A methionine lies near the end of a strand in peptide deformylase from Pseudomonadota, the enzyme that removes the formyl group from newly made proteins. In the starting design, a 78-residue minibinder, hydrophobic side chains from a loop and a helix gathered around it. All structures and binding effects described here came from calculation rather than experiment.

Target sequence: MIREILKMGDPRLLRIAAPVEHFDTPELHTLVQDMFDTMRDANGAGLAAPQIGVDLQVVIFGFGHNERYPDAPSVPETVLINPIIMPNGHDMEEGWEGCLSVPGLRGAVQRFSMIRYQGFDQYGNAIERLAEGFHARVVQHECDHLIGKLYPMRITDFSKFGYTDVLFPGLDAVRDD

Starting binder sequence: MTKEEAKKKIKEVRKELKEALKEAKKDGKPKKVKGVTFPVPFTDDGEPLAMIAVGSADLNEKQLKFILKFLDEIEEFL

Backbone model:
């Protein structure tokens, strides 16, 4: 089922999400399906459960190719639950981000260029990966939703924040995320 | 939360997980751990990057070792 995506200004986006306590439940499988239906309808690179009003530590991400990020490498399609992430090194890189909860805008955000992350899938199977570049950026962006952070809160140079149809002409034919 | 407060919380979580690991090794059964979630500041300005979440879930020996190793690396990084 496609769910309503909450927009910036909704206080539900500012909470610290609760951990998932039980894996492989009908309720969790329904949530994961609704999140994929919602993300795919919006042509998103990722989605966090708080963005659809569910206060749980569940994120999804991944695509083979995405028209919103045509130069991005593929990211494996993933369900990541109760995630823990850390930097792998101290190097940071600037990159443009959009968010389904911040429609019509793009901003340049500093992220760690390489991270390690772990968590579980919906069946309780362990996931551990080293990620870099756009993959690392997507994971950091989605996990921020779980601690009540939206990408504009991490912007340091507001001259690199604005409307997608001005900053990236020709991209406005695709949903912004 | 400061880096020092985060280090203290990581030590408390590690202690609980190590105890659960000892018990899981004894009978080979998953052990329920106390759920905890807190943001971790990885930069000097105190901005959190991510959080540590250990849900109130049954964790087996492999999962406990997995989380413990990651917590050691996070504490060393901080």
């Amino acid at each position: 089922m496609i769910r309503e995506i909450l927009k910036m200004g909704d206080p539900r986006l500012l909470r610290i999400a609760a951990p998932v306590e039980h894996f492989d439940t009908p309720e969790l499988h329904t949530l994961v399906q609704d999140m994929f239906d919602t993300m795919r309808d919006a042509n998103g690179a990722g989605l966090a459960a708080p963005q659809i009003g569910v206060d749980l530590q569940v994120v999804i991400f991944g695509f083979g190719h995405n028209e919103r990020y045509p130069d991005a490498p593929s990211v494996p399609e993933t369900v990541l639950i109760n995630p823990i992430i850390m930097p792998n090194g101290h190097d940071m890189e600037e990159g443009w981000e959009g968010c389904l909860s911040v429609p019509g805008l793009r901003g340049a955000v500093q992220r760690f260029s390489m991270i390690r992350y772990q968590g579980f899938d919906q069946y309780g199977n362990a996931i551990e990966r080293l990620a870099e570049g756009f993959h690392a950026r997507v994971v950091q962006h989605e996990c921020d939703h779980l601690i009540g952070k939206l990408y504009p809160m991490r912007i340091t140079d507001f001259s690199k924040f604005g409307y997608t149809d001005v900053l990236f002409p020709g991209l406005d034919a695709v949903r912004d995320d | 939360m400061t880096k020092e407060e985060a280090k203290k919380k990581i030590k408390e979580v590690r202690k609980e997980l190590k105890e659960a690991l000892k018990e899981a090794k004894k009978d080979g059964k998953p052990k329920k751990v106390k759920g905890v979630t807190f943001p971790v500041p990885f930069t000097d300005d105190g901005e959190p990057l991510a959080m540590i979440a250990v849900g109130s879930a049954d964790l087996n020996e492999k999962q406990l070792k997995f989380i413990l190793k990651f917590l050691d690396e996070i504490e060393e990084f901080l």

The binder's second strand ran along target residues Asn82 to Ile85, while its second helix covered Met86 and the neighbouring target strands. Each variant was compared with the parent sequence, meaning the best design at that point.

## Position 66

Replacing binder phenylalanine 66 with methionine was predicted to improve binding. From the second helix, the phenylalanine had rested on target Gln118, Ala126 and Glu128. Methionine kept Gln118 and Ala126 but exchanged Glu128 for Phe120, so its flexible chain may have suited this surface better than a rigid ring. Although binder Phe42 lost contact with target Phe112, this variant became the parent sequence.

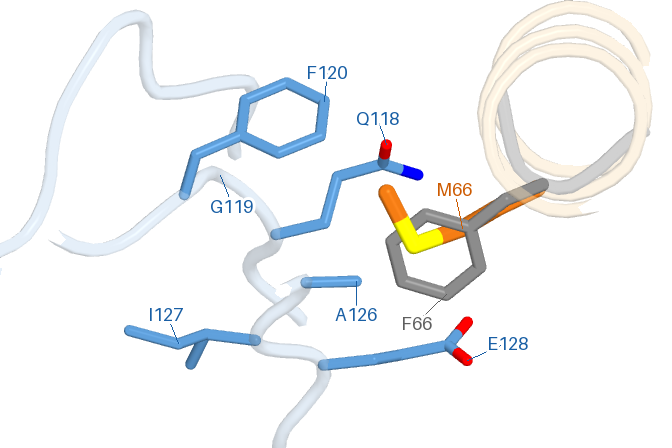
Phenylalanine 66 to methionine near target Gln118, Phe120, Ala126 and Glu128, with the old side chain gray, the new one orange and target residues blue. These views use one predicted model apiece and draw its polar contacts as dashes; the discussion ignores those that don't recur across predictions.

## Position 53

Changing alanine 53 to serine, in the binder's second strand, left predicted affinity about the same. Alanine had touched target Asn82, whereas serine formed a hydrogen bond with target Gln57. Binder Thr37 lost its own bond to Gln57, so one interaction may simply have displaced another. The replacement was not kept.

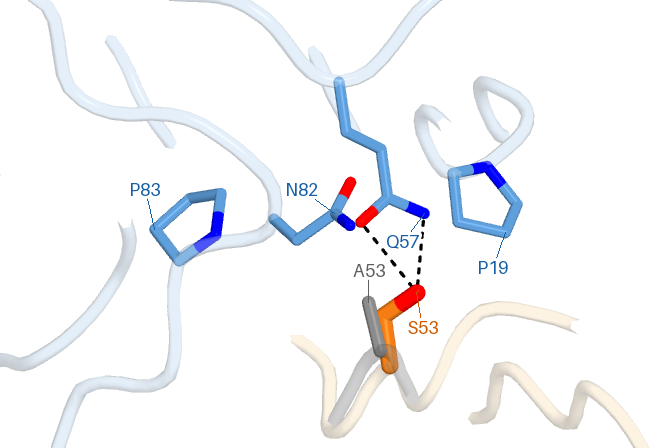
Alanine 53 to serine, with target Gln57, Asn82 and Pro83.

## Position 57

The replacement of alanine 57 with glutamate, in a binder loop, scored level with the parent sequence. Alanine had lain against target Glu21. Glutamate made a backbone hydrogen bond with that residue and touched target His22, which also bonded to binder Asp58. Repulsion between the two nearby glutamates may have cancelled these gains, and alanine remained.

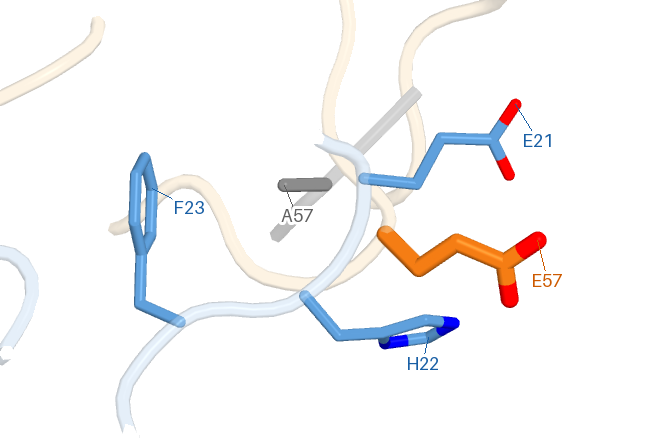
Alanine 57 to glutamate, with target Glu21, His22 and Phe23.

## Positions 50 and 57

A variant combining alanine 50 to glycine with alanine 57 to serine was predicted to bind more tightly. In the second strand, Ala50 had pressed against target Ile85, while glycine only grazed Ile85 and Ile147. Ser57 stayed against target Glu21 and added a hydrogen bond to its backbone without introducing a charge. Binder Phe42 also recovered target Phe112. The effects of the two replacements could not be separated, and both were carried forward.

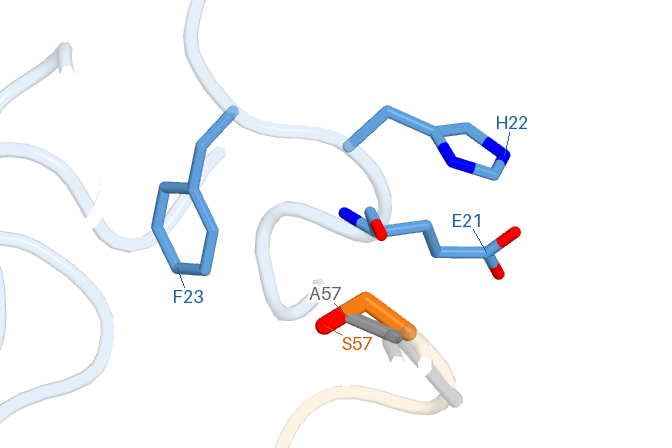
Alanine 57 to serine, with target Glu21, His22 and Phe23.

## Position 73

Shortening glutamate 73 to aspartate in the second helix made little difference to predicted binding. Both acids touched target Met86 and formed a salt bridge with target Arg116, which suggested that either length could reach. The parent sequence kept its glutamate.

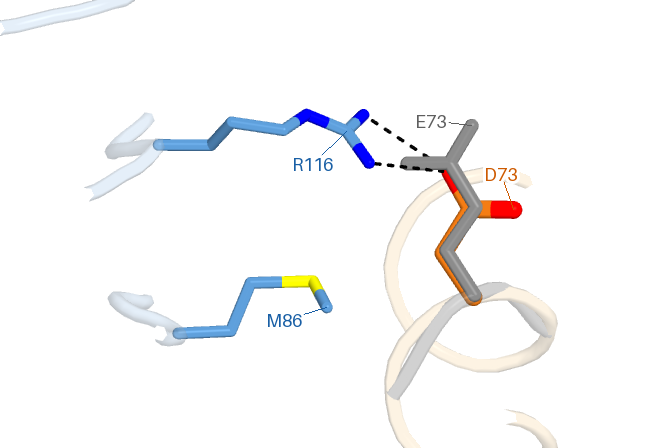
Glutamate 73 to aspartate, with target Met86 and Arg116.

## Position 73 again

Changing glutamate 73 to alanine also left predicted affinity essentially unchanged. Alanine still touched target Met86 but could not pair with Arg116. The salt bridge therefore seemed to contribute little, as is common where water competes for charged groups, although a new contact between binder Ile67 and target Phe120 may have offset its loss. Glutamate was again retained.

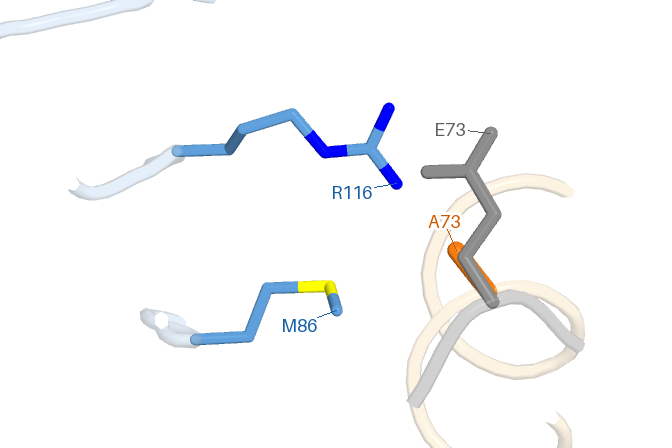
Glutamate 73 to alanine, with target Met86 and Arg116.

## Position 51

With methionine 51 changed to valine, predicted affinity rose. This second-strand residue kept its backbone hydrogen bond to target Ile85 and its contact with Ile147, but no longer reached Leu146. Valine's branched side chain favors a strand conformation and may have steadied the pairing with the target. Elsewhere, binder Ser57 gained a backbone bond with target Glu21, and binder Ile67 met target Phe120. Valine entered the parent sequence.

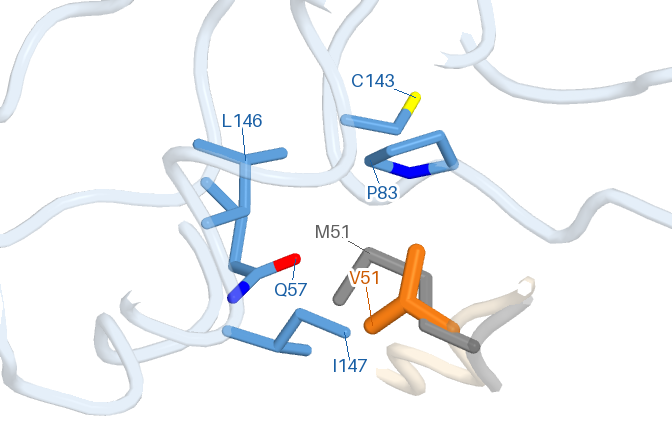
Methionine 51 to valine, with target Cys143, Leu146 and Ile147.

## Position 53 beside Val51

Alanine 53 to serine, tried on the updated parent sequence, again scored about the same. Serine preserved alanine's contacts with target Gln57 and Asn82 and its backbone bond to Pro83, and added a hydrogen bond to Gln57. Binder Val51 gained target Ile85 and Cys143, while binder Pro48 lost target Ile147 and Lys149. The hydroxyl appeared to fit without offering a net advantage, and it was not adopted.

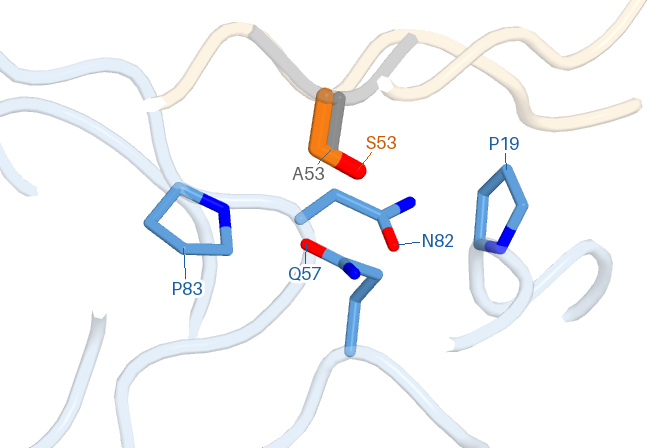
Alanine 53 to serine, with target Pro19, Gln57, Asn82 and Pro83.

## Position 39

The replacement of proline 39 with arginine, in the binder's first strand, was predicted to impair binding. Proline had touched both target Ile16 and Ile147. Arginine stayed on Ile147 and bonded to its backbone but lost Ile16, and binder Pro48 lost target Ile147 and Lys149. A compact nonpolar ring probably suited the two isoleucines better than a long charged chain, so proline stayed.

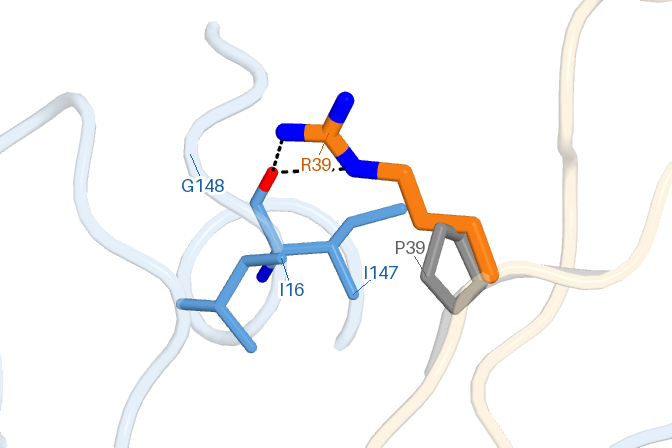
Proline 39 to arginine, with target Ile16, Ile147 and Gly148.

## Position 63

Predicted affinity fell sharply when glutamine 63 was changed to glutamate in the second helix. Both residues lay against target Phe120, but only glutamine formed a hydrogen bond with the backbone of Gly124. An amide can donate a hydrogen to a backbone carbonyl, whereas a charged carboxylate cannot, which probably accounted for part of the drop. Binder Met66 and Ile67 also lost Phe120, and the variant was discarded.

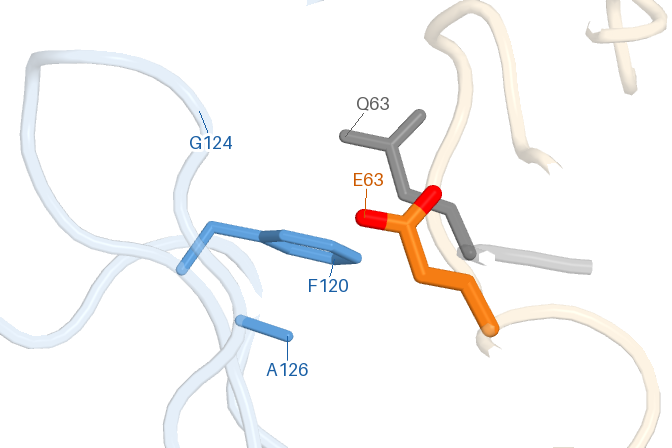
Glutamine 63 to glutamate, with target Phe120, Gly124 and Ala126.

## Positions 37, 53 and 70

A variant carrying threonine 37 to serine, alanine 53 to serine and phenylalanine 70 to methionine scored above the parent sequence. In the first strand, Ser37 kept threonine's contact with target Gln57 but lost Ile16, while Ser53 again bonded to Gln57. In the second helix, Met70 covered the same target residues as phenylalanine, Ile84 to Met86 and Arg116 to Gln118. Binder Val51 gained target Cys143, and binder Met66 gained target Glu128.

Since Ser53 alone had been neutral, the benefit probably involved one or both of the other replacements, but the contacts did not show which. All three were carried forward.

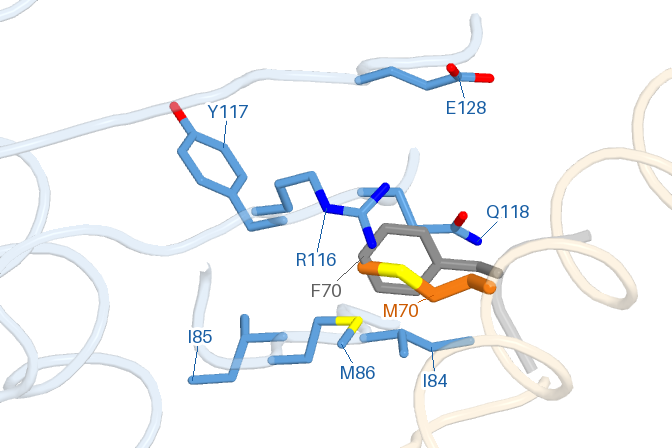
Phenylalanine 70 to methionine, with target Ile84 to Met86 and Arg116 to Gln118.

## Phenylalanine at position 53

Changing serine 53 to phenylalanine gave a variant predicted to bind far more weakly. The ring reached target Leu146 and Ile147 but gave up the hydrogen bond to Gln57. Binder Pro39 lost target Ile16, and binder Phe42 lost target Ile85. Because alanine had managed without that hydrogen bond, the likelier cause was bulk that disturbed the surrounding fit. Serine was retained.

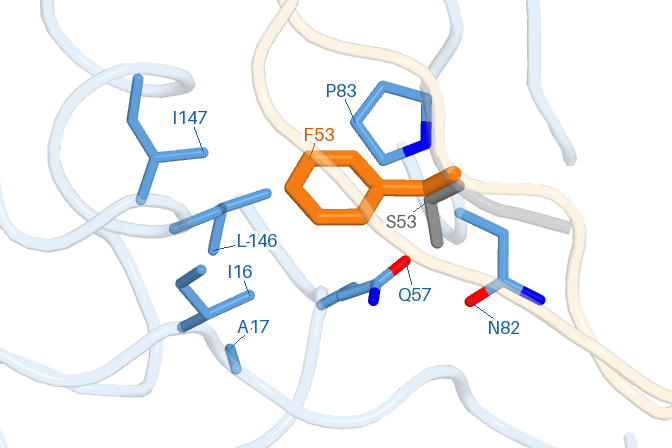
Serine 53 to phenylalanine, with target Gln57, Asn82, Pro83, Leu146 and Ile147.

## Alanine at position 53

Returning serine 53 to alanine had no appreciable effect on predicted binding. The hydrogen bond to target Gln57 disappeared, while the packing against Gln57, Asn82 and Pro83 and the backbone bond persisted. Small size thus seemed to matter more than the hydroxyl. The parent sequence was left as it was.

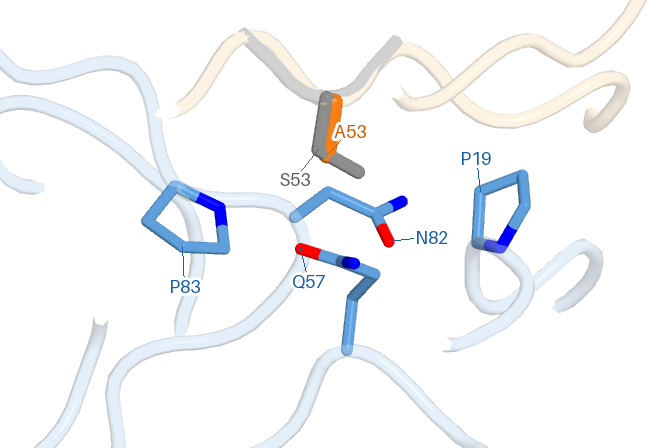
Serine 53 to alanine, with target Gln57, Asn82 and Pro83.

## Position 54

The variant with valine 54 changed to alanine scored below the parent sequence. Valine, in the second strand, had only brushed target Pro19 and Ile84, and alanine made no lasting target contact. Binder Glu47 also lost a salt bridge with target Arg154. The direct contacts explained little, though valine may have helped hold the strand in shape. It was kept.

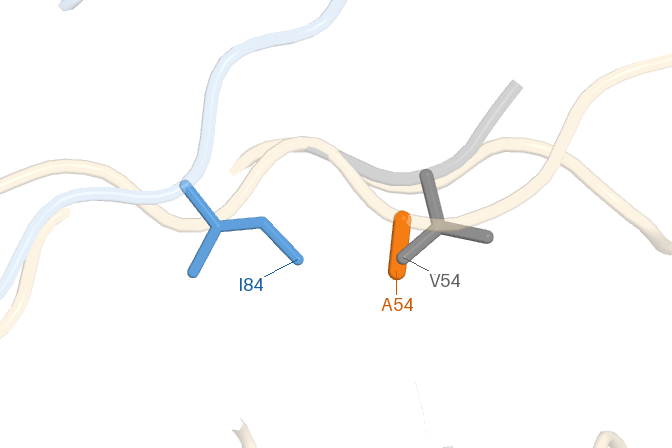
Valine 54 to alanine, with target Ile84.

## Position 52

Replacing isoleucine 52 with tyrosine was predicted to impair binding severely. Both second-strand residues lay on target Ile84, so the larger ring found no new partner. Binder Pro39 lost target Ile147, and binder Glu47 lost its salt bridge with target Arg154. These distant changes suggested that the ring shifted the binder's seating, and isoleucine remained.

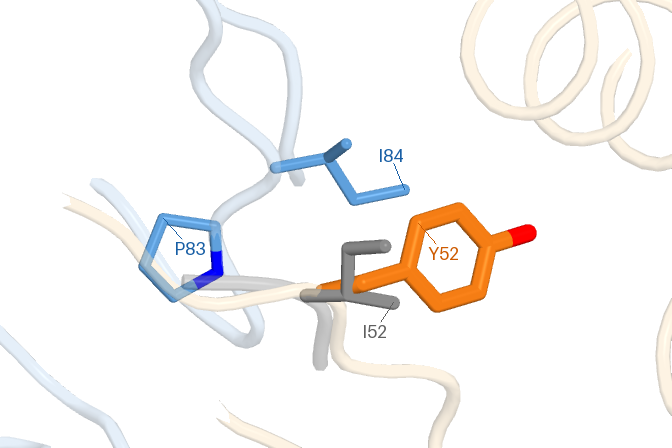
Isoleucine 52 to tyrosine, with target Pro83 and Ile84.

## Arginine at position 53

Changing serine 53 to arginine caused a large fall in predicted affinity. Arginine still bonded to target Gln57 and touched Asn82 and Pro83, but the backbone hydrogen bond with Pro83 was gone. Binder Pro39 also lost both target Ile16 and Ile147. As with phenylalanine, the side chain seemed too large for the site, and it was rejected.

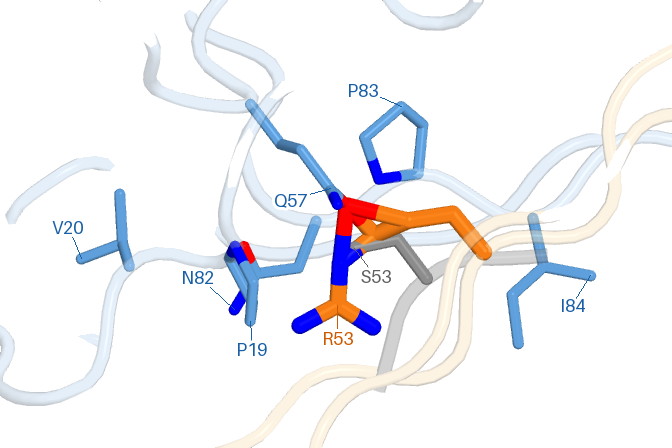
Serine 53 to arginine, with target Gln57, Asn82, Pro83 and Ile84.

## Positions 36 and 52

Together, valine 36 to leucine and isoleucine 52 to phenylalanine scored far below the parent sequence. In the first strand, leucine skimmed target Pro19 much as valine had. Phenylalanine exchanged isoleucine's packing on target Ile84 for marginal contact with Pro83 and Ile84. This agreed with the tyrosine result, although Leu36 could have shared responsibility. Neither replacement was kept.

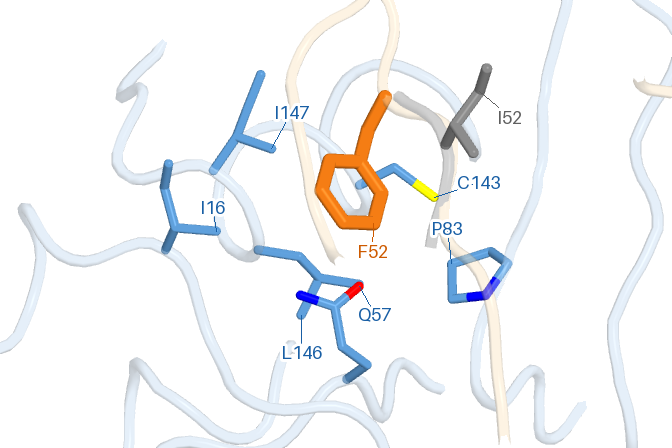
Isoleucine 52 to phenylalanine, with the old binder laid onto the new pose and target Gln57, Pro83, Cys143 and Ile147 drawn.

## The resulting design

The best design was the variant that introduced Ser37, Ser53 and Met70, having inherited Gly50, Val51, Ser57 and Met66. It was predicted to bind far more tightly than the starting design, and its interface was modelled with confidence.

Final binder sequence: MTKEEAKKKIKEVRKELKEALKEAKKDGKPKKVKGVSFPVPFTDDGEPLGVISVGSSDLNEKQLKMILKMLDEIEEFL

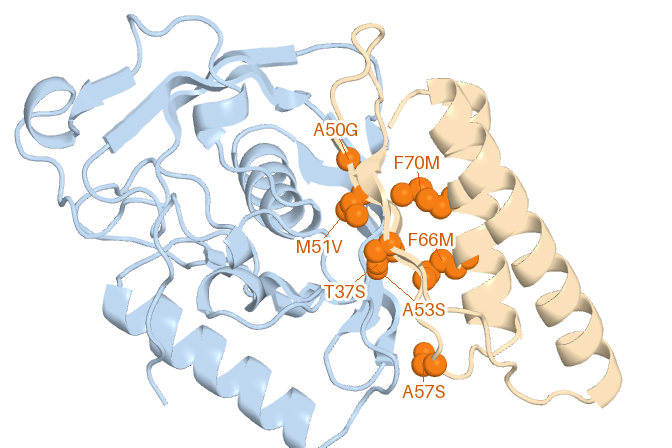
The final complex, with the target pale blue, the binder pale orange and side chains that differ from the start shown as orange spheres.

## What the predictions favor

The predictions favored a binder strand paired with the target through backbone hydrogen bonds, from binder position 51 to target Ile85 and from 53 to Pro83. That strand did best with compact side chains: valine at 51, isoleucine at 52, serine or alanine at 53, and valine at 54. On the neighbouring binder strand, proline at 39 suited target Ile16 and Ile147.

Along the helix, they favored glutamine at 63 for the backbone of target Gly124, and methionine at 66 beside target Phe120. Met70, Ser37, Gly50 and Ser57 belonged to combinations that improved predicted binding, but none was tested alone. Binder Phe42, Ile74 and Phe77 enclosed target Met86 and were never varied, while the charge at position 73 appeared dispensable.

The replacements to avoid, by these predictions, were bulky residues at 53, aromatic rings at 52, alanine at 54, arginine at 39 and glutamate at 63.